# Exploring a nanobody's interface with bacterial S23 ribosomal protein

The target, bacterial S23 ribosomal protein: MMNKEPAKSFTDLLVWQKAHQFVLLAYRFSGNFPSAEIYGLTSQLRRAAVSIPANISEGFKRKGLADKVRLLNIAQGSLEECRYYLILAQDLGYGDSTTLMLHLEDTSKLLESYTKAIQQKLNS

The starting nanobody: DVQLVESGGGLVQPGGSLRLSCAASGFTFSSYYMGWFRQAPGKEREFIGGIFSDGSFPYYAVSVKGRFTISRDNSKNTLYLQMNSLRPEDTAVYYCAALNRYGASIRDGFDYWGQGTLVTVSS

Predicted starting complex, target first:
Amino acid sequence: MMNKEPAKSFTDLLVWQKAHQFVLLAYRFSGNFPSAEIYGLTSQLRRAAVSIPANISEGFKRKGLADKVRLLNIAQGSLEECRYYLILAQDLGYGDSTTLMLHLEDTSKLLESYTKAIQQKLNS
Amino acid sequence: DVQLVESGGGLVQPGGSLRLSCAASGFTFSSYYMGWFRQAPGKEREFIGGIFSDGSFPYYAVSVKGRFTISRDNSKNTLYLQMNSLRPEDTAVYYCAALNRYGASIRDGFDYWGQGTLVTVSS
């Protein structure tokens, strides 16, 4: 069919699309947290969730492969932060995080695959 | 033998609606990211939207956002495109395509393609 083309925008990246989906779901999930958490867990989860696609977006335009990997590693860290907050929210009884955790795992797999591909280019 | 077969194309007046279907066989449909593309005569093929394997989070190009809806039924191995408020510029051959969900980009080349169905929007 058509030949492979380079991505033209970060929105072409499946990892970004999945991370953005996770952010939307995290906002809906955390919208049900107690109001006392507005400046606590609600804020922390949303900040960490947004950081995932934000760092992917920033890395997309970086010219250096090492700089791209650095930003993707920051996104990986923010993803793990989200994992913790979902565990905590469920243990505190704020909601069932099972479905949202599955979306986070899909994002993690895509992020790992994308990061690995760039790292392989850097090491060659 | 992988097949993607689009159907539901035809002639429709501006402002009208059409629903396209893409029947899939020969691969594990539920494991694949699915996309819709279109190609108007003399133009490059345009990605118009896609949907992850679990049916969540459809993505839409700006040109169709708010007018088109993508959905899938994994039990029937079928991808759908509901097109509302059709305009003459929507006239194109519409293709469905499948991509392994762990592919990096919609521009990396989809693994499987349909033969297309023609949509003509004209008075």
């Amino acid at each position: 069919m058509m030949n492979k083309e380079p991505a033209k925008s970060f929105t072409d990246l499946l990892v970004w699309q999945k991370a953005h989906q996770f952010v939307l779901l995290a906002y809906r999930f955390s919208g049900n947290f107690p109001s006392a958490e507005i400046y606590g867990l609600t804020s922390q989860l949303r900040r960490a969730a947004v950081s995932i696609p934000a760092n992917i977006s920033e890395g997309f335009k970086r010219k250096g492969l090492a700089d791209k990997v650095r930003l993707l590693n920051i996104a990986q860290g923010s993803l793990e932060e989200c994992r913790y907050y979902l565990i905590l929210a469920q243990d505190l009884g704020y909601g069932d995080s099972t479905t949202l955790m599955l979306h986070l795992e899909d994002t993690s797999k895509l992020l790992e695959s994308y990061t690995k591909a760039i790292q392989q280019k850097l090491n060659s | 033998d992988v097949q993607l077969v689009e159907s539901g194309g035809g002639l429709v007046q501006p402002g009208g609606s059409l629903r396209l279907s893409c029947a899939a066989s020969g691969f594990t449909f539920s494991s694949y990211y699915m996309g819709w593309f279109r190609q108007a005569p003399g133009k490059e093929r345009e990605f118009i939207g896609g949907i992850f394997s679990d049916g969540s989070f459809p993505y839409y190009a700006v040109s169709v956002k708010g007018r088109f809806t993508i959905s899938r039924d994994n039990s029937k191995n079928t991808l759908y495109l509901q097109m509302n408020s059709l305009r003459p510029e929507d006239t194109a051959v519409y293709y469905c395509a499948a991509l392994n969900r762990y592919g990096a980009s919609i521009r990396d080349g989809f693994d499987y393609w349909g033969q297309g169905t023609l949509v003509t929007v004209s008075s």

The site combined the target's N-terminal loop with helical stretches around residues 11–28 and 103–117. The nanobody's CDR3 loop ran along target residues E5 to L14, making backbone hydrogen bonds, while CDR1 and CDR2 faced target L14, Q17, K18 and Q21. Numbering is sequential along each chain and follows no antibody scheme.

Each candidate added one mutation to the template, meaning the best design so far, and was compared with it. All structures and binding effects here were computed, and would need experiments to confirm them.

## R101Y

Nanobody R101, in CDR3, only grazed target L14. Replacing it with tyrosine was disfavored by the calculation. The candidate had no reliable pose, and so faint an original contact does not explain the loss, though arginine's charge may have suited the nearby target D106.

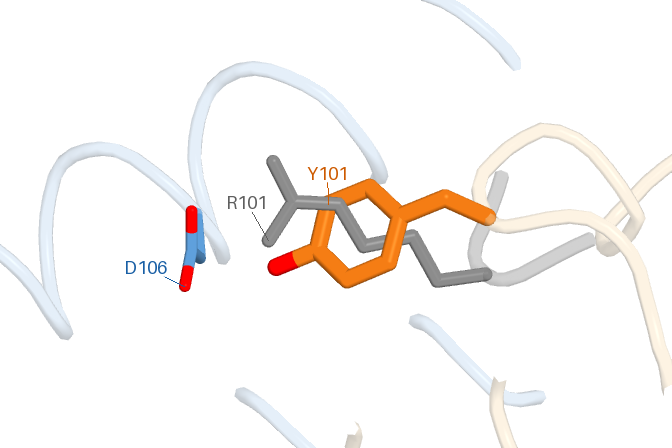
R101Y overlaid on the template's pose near target D106, with the old side chain in gray, the new one in orange and the target residue in blue. These views use one predicted model apiece and draw its polar contacts as dashes; the text follows the consensus of the predictions, so the two can differ.

## D108V

Valine replaced the CDR3 residue D108, which brushed target K4 and E5. The predicted effect was negative, and the nanobody could not be placed with confidence. A hydrophobic side chain may have been a poor match for this charged target loop.

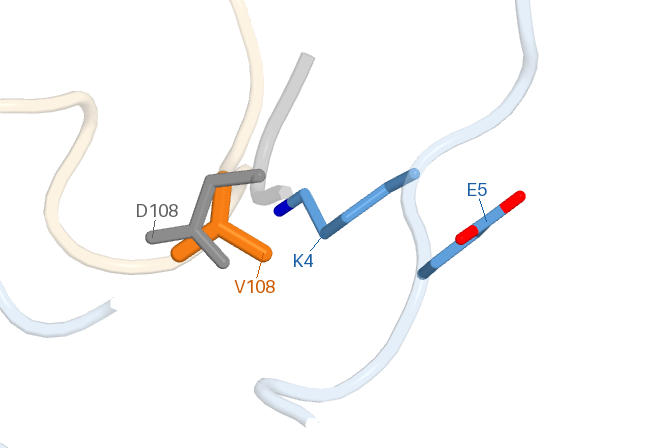
D108V overlaid on the template's pose beside target K4 and E5.

## G103I

G103 in CDR3 made marginal contact with target L110. With isoleucine there, the nanobody was predicted to bind worse. No clear pose emerged, perhaps because the loop needed glycine's small size or backbone freedom.

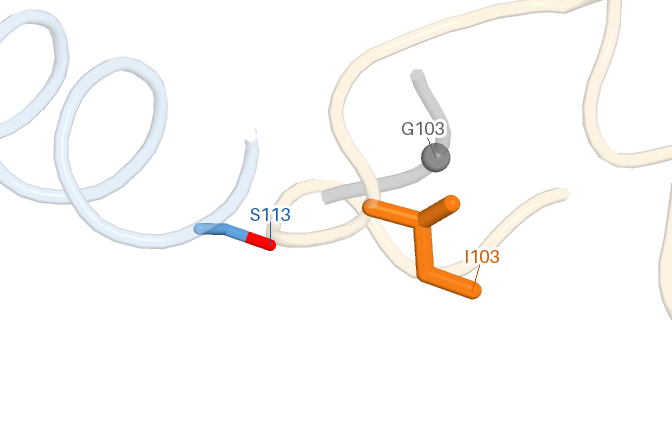
G103I beside target S113.

## F57T

In CDR2, F57 rested against target Q21. Changing it to threonine left the modelled interaction about the same, so the template kept phenylalanine.

The threonine still lay against Q21 and also hydrogen-bonded to it, while nanobody S56 gained a hydrogen bond to target K18. These polar contacts may have offset the loss of the ring.

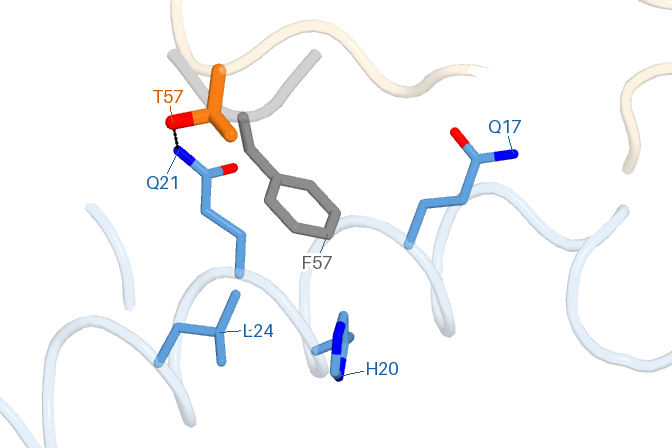
F57T with target Q17, H20, Q21 and L24.

## Y33H

Y33 in CDR1 leaned on target L14 and hydrogen-bonded to target Q17. Histidine in its place gave a predicted loss and an uncertain pose. The shorter side chain probably could not serve both partners as tyrosine had.

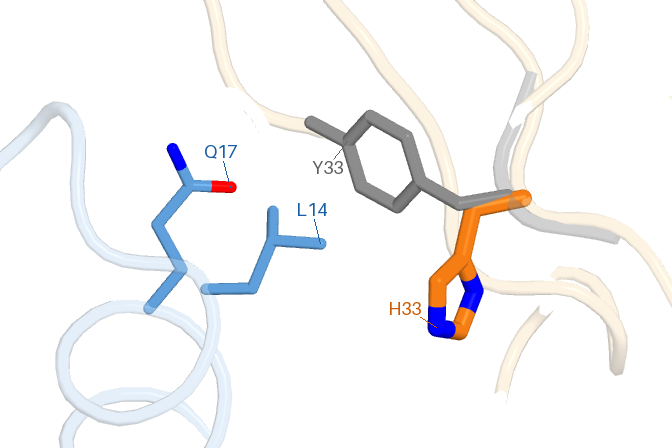
Y33H overlaid on the template's pose with target L14 and Q17.

## I106P

Proline replaced I106, a CDR3 residue that sat against target D12 and shared a backbone hydrogen bond with it. The modelled interaction got weaker, with no dependable pose. Proline lacks a backbone NH and restricts the chain's shape, and either property could have disrupted that pairing.

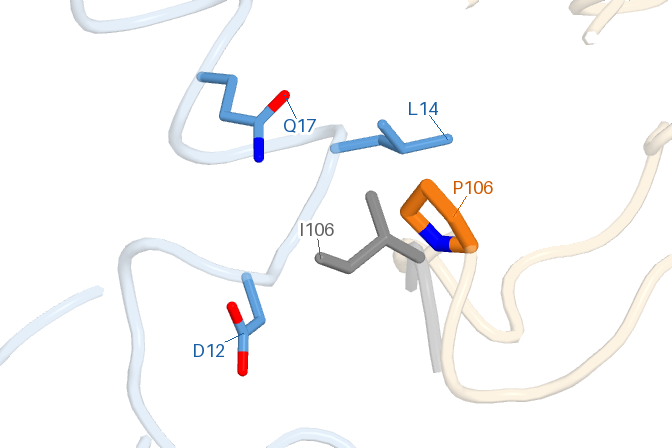
I106P with target D12, L14 and Q17.

## F57L

This candidate put leucine in place of nanobody F57, whose ring lay on target Q21. It was predicted to bind worse, leaving the starting design as the template. There was no trustworthy pose to inspect, but the result suggested that hydrophobicity alone was not enough here.

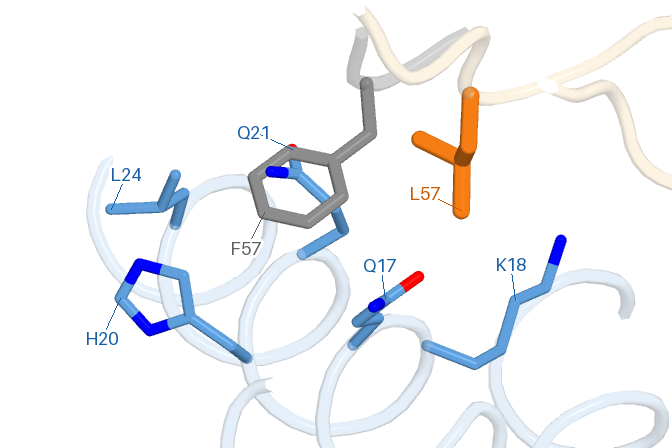
F57L with target Q17, K18, H20, Q21 and L24.

## A104V

A104 in CDR3 made a backbone hydrogen bond with target L14. Its mutation to valine was strongly favored by the calculation, and this candidate became the template.

Valine kept the bond and added packing against target Y114, while nanobody Y102 gained a backbone hydrogen bond to target S113. The larger side chain probably filled space that alanine had left open, seating CDR3 against this helix.

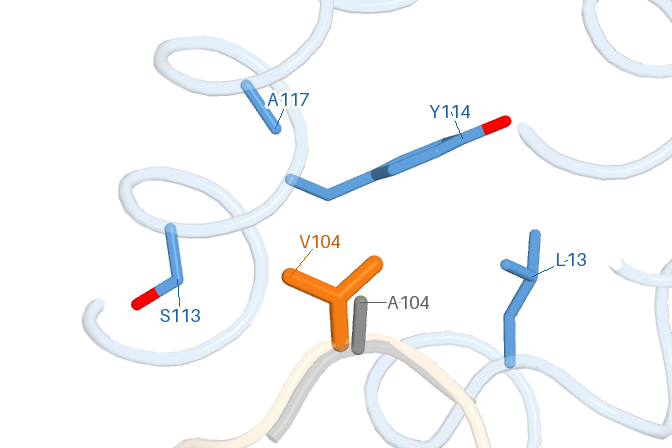
A104V with target L13, S113, Y114 and A117.

## R107D

R107 in CDR3 lay against target E5, K8 and D12, forming salt bridges with both acidic residues and a backbone hydrogen bond with E5. Reversing its charge with aspartate brought a large predicted loss.

The resulting pose was unreliable. Trading those salt bridges for repulsion likely outweighed any benefit of removing a positive charge near target K8.

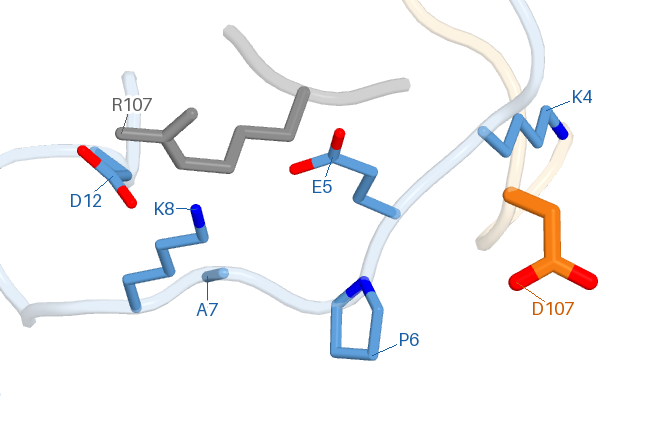
R107D overlaid on the template's pose with target K4 through K8 and D12.

## D108S

Nanobody D108, now just skimming target K4, became serine. The predicted effect was neutral, and the mutation was not kept. Serine only brushed target K4 and E5. Given the earlier valine result, this position seemed to accept a small polar residue with or without a charge.

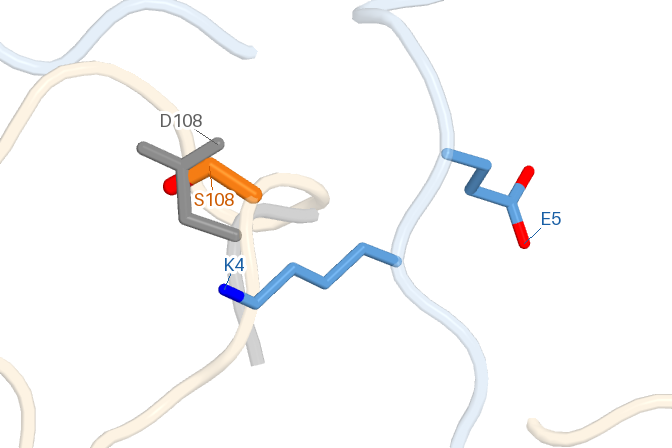
D108S beside target K4 and E5.

## I106L

Leucine replaced its isomer at nanobody I106, which packed against target D12 and paired with its backbone. The modelled interaction got much weaker, and no convincing pose was found.

Unlike proline, leucine retains the backbone NH, so side-chain shape probably mattered too. Isoleucine branches at the beta carbon, next to the backbone, which may have helped hold this stretch extended for pairing.

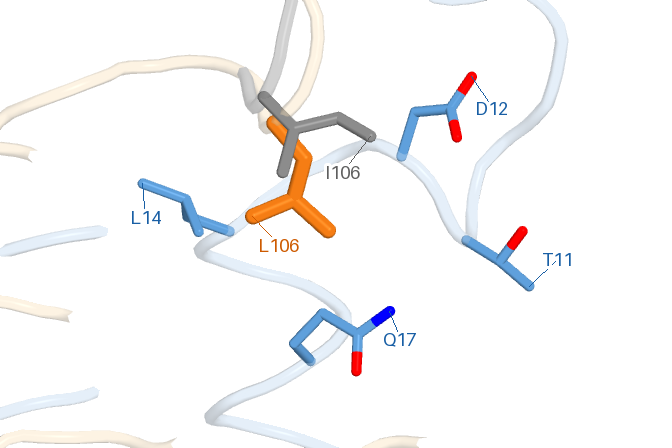
I106L with target T11, D12, L14 and Q17.

## F57I

In the current template, nanobody F57 touched target Q21, L25 and R28. The isoleucine candidate was predicted to bind better and became the template, carrying A104V with it.

I57 nestled against target Q21, L24 and L25 and made a backbone hydrogen bond to Q21, while nanobody S56 lost its own backbone bond to that residue. Beta branching may explain the series: threonine had the branch but little hydrophobic surface, leucine had the surface without that branch, and isoleucine had both.

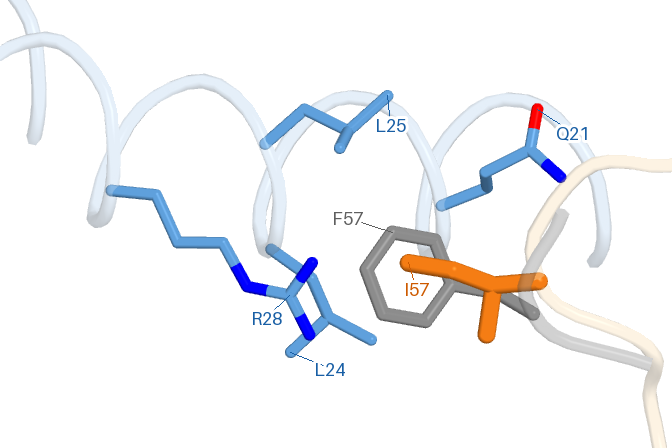
F57I with target Q21, L24, L25 and R28.

## D108S on the A104V+F57I template

Serine again replaced nanobody D108, which here lightly touched target K4 and E5. Predicted binding was essentially unchanged, and aspartate stayed. Serine made the same glancing contacts, consistent with a position at the edge of the interface.

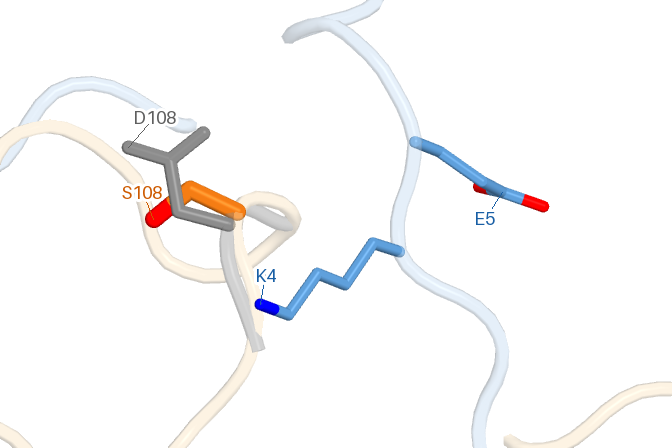
D108S with target K4 and E5.

## Y33S

Nanobody Y33 still contacted target L14 and hydrogen-bonded to target Q17. Shrinking it to serine was strongly disfavored by the calculation, and the pose became uncertain. Serine has a hydroxyl but no ring to carry it outward. As with histidine, the likely problem was lost reach and packing.

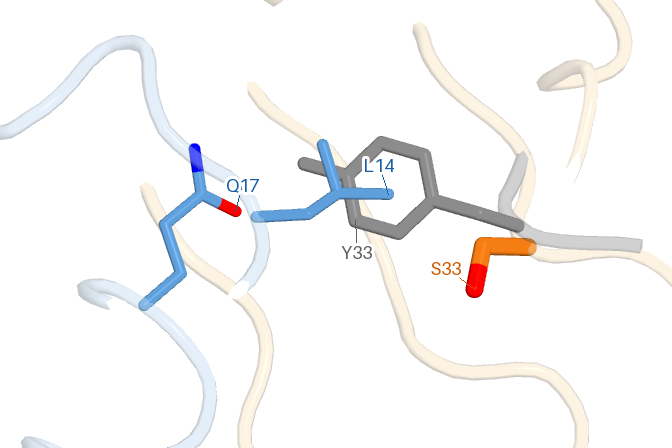
Y33S overlaid on the template's pose with target L14 and Q17.

## Y59V

Y59 in CDR2 spread across target T11, W16 and Q17. The calculation had no real preference between it and valine, so tyrosine remained. Valine retained only the Q17 contact, but nanobody Y33 picked up packing against Q17, which may have compensated.

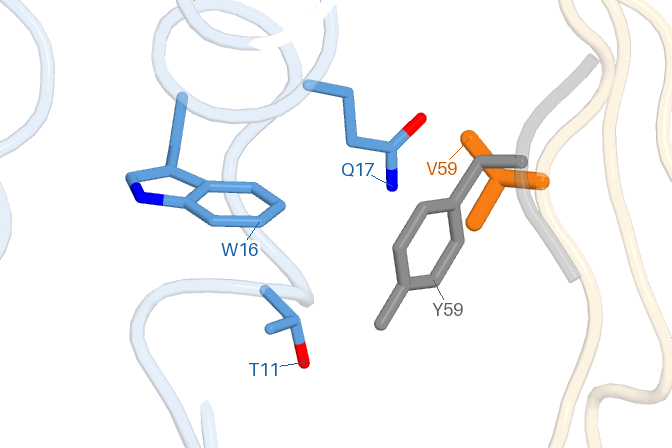
Y59V with target T11, W16 and Q17.

## S53P

S53 in CDR2 had no persistent contact with the target. Proline there gave a predicted gain and was carried forward.

It made no lasting contact either, so direct interactions do not explain the result. Proline may have stiffened CDR2 in a shape that presented its neighbors F52 and D54 to the target.

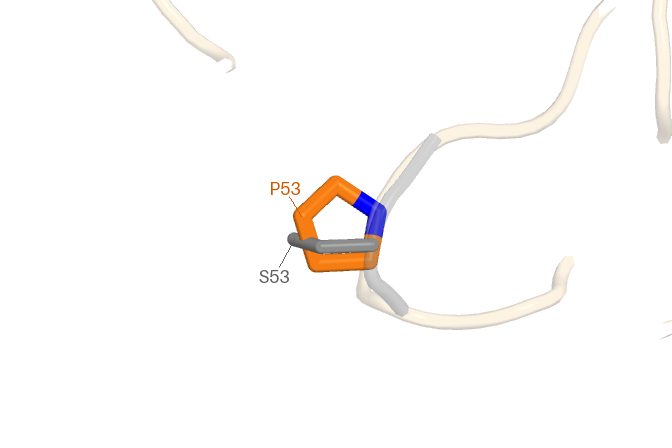
S53P, with no target residue close enough to be drawn.

## The final design: S53P+F57I+A104V

The best design overall: DVQLVESGGGLVQPGGSLRLSCAASGFTFSSYYMGWFRQAPGKEREFIGGIFPDGSIPYYAVSVKGRFTISRDNSKNTLYLQMNSLRPEDTAVYYCAALNRYGVSIRDGFDYWGQGTLVTVSS

With these three mutations, the nanobody was predicted to bind far better than the starting design, and its interface was modelled with confidence. In that complex, nanobody D54 formed a salt bridge with target K18 and a hydrogen bond with target H103. Target D106 made a salt bridge with nanobody R101 and a hydrogen bond with nanobody Y102. These contacts could not be traced to any single mutation.

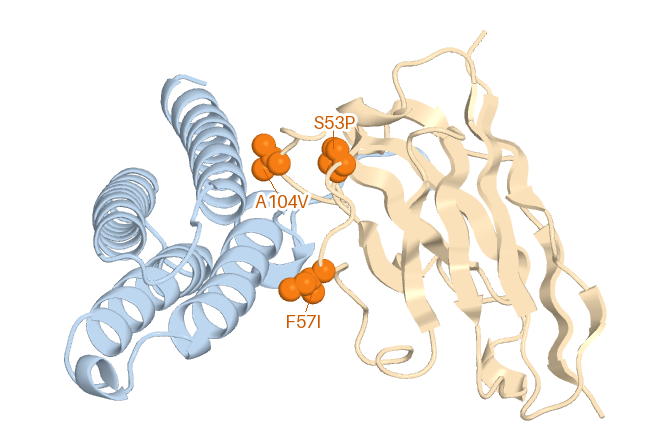
The final complex, with the target in pale blue, the nanobody in pale orange and the side chains of S53P, F57I and A104V as orange spheres.

## What this target wants from a binder

The predictions favor a CDR3 that pairs its backbone with target E5, D12 and L14. Along that loop, they prefer valine at 104 to reach target Y114, isoleucine at 106, and arginine at 107 facing acidic target D12. They also support keeping arginine at 101 and glycine at 103.

In the other loops, they favor tyrosine at 33 to span target L14 and Q17, a hydrophobic, beta-branched isoleucine at 57 against target Q21, L24 and L25, and proline at 53, possibly for loop shape. Nanobody positions 59 and 108 appear more forgiving, accepting valine and serine respectively.

The calculations argue against reversing the nanobody's charge at 107, shortening Y33, adding bulk at 103, or placing valine at 108 or proline at 106. They also caution against treating leucine as a stand-in for isoleucine, since it was disfavored at both 57 and 106.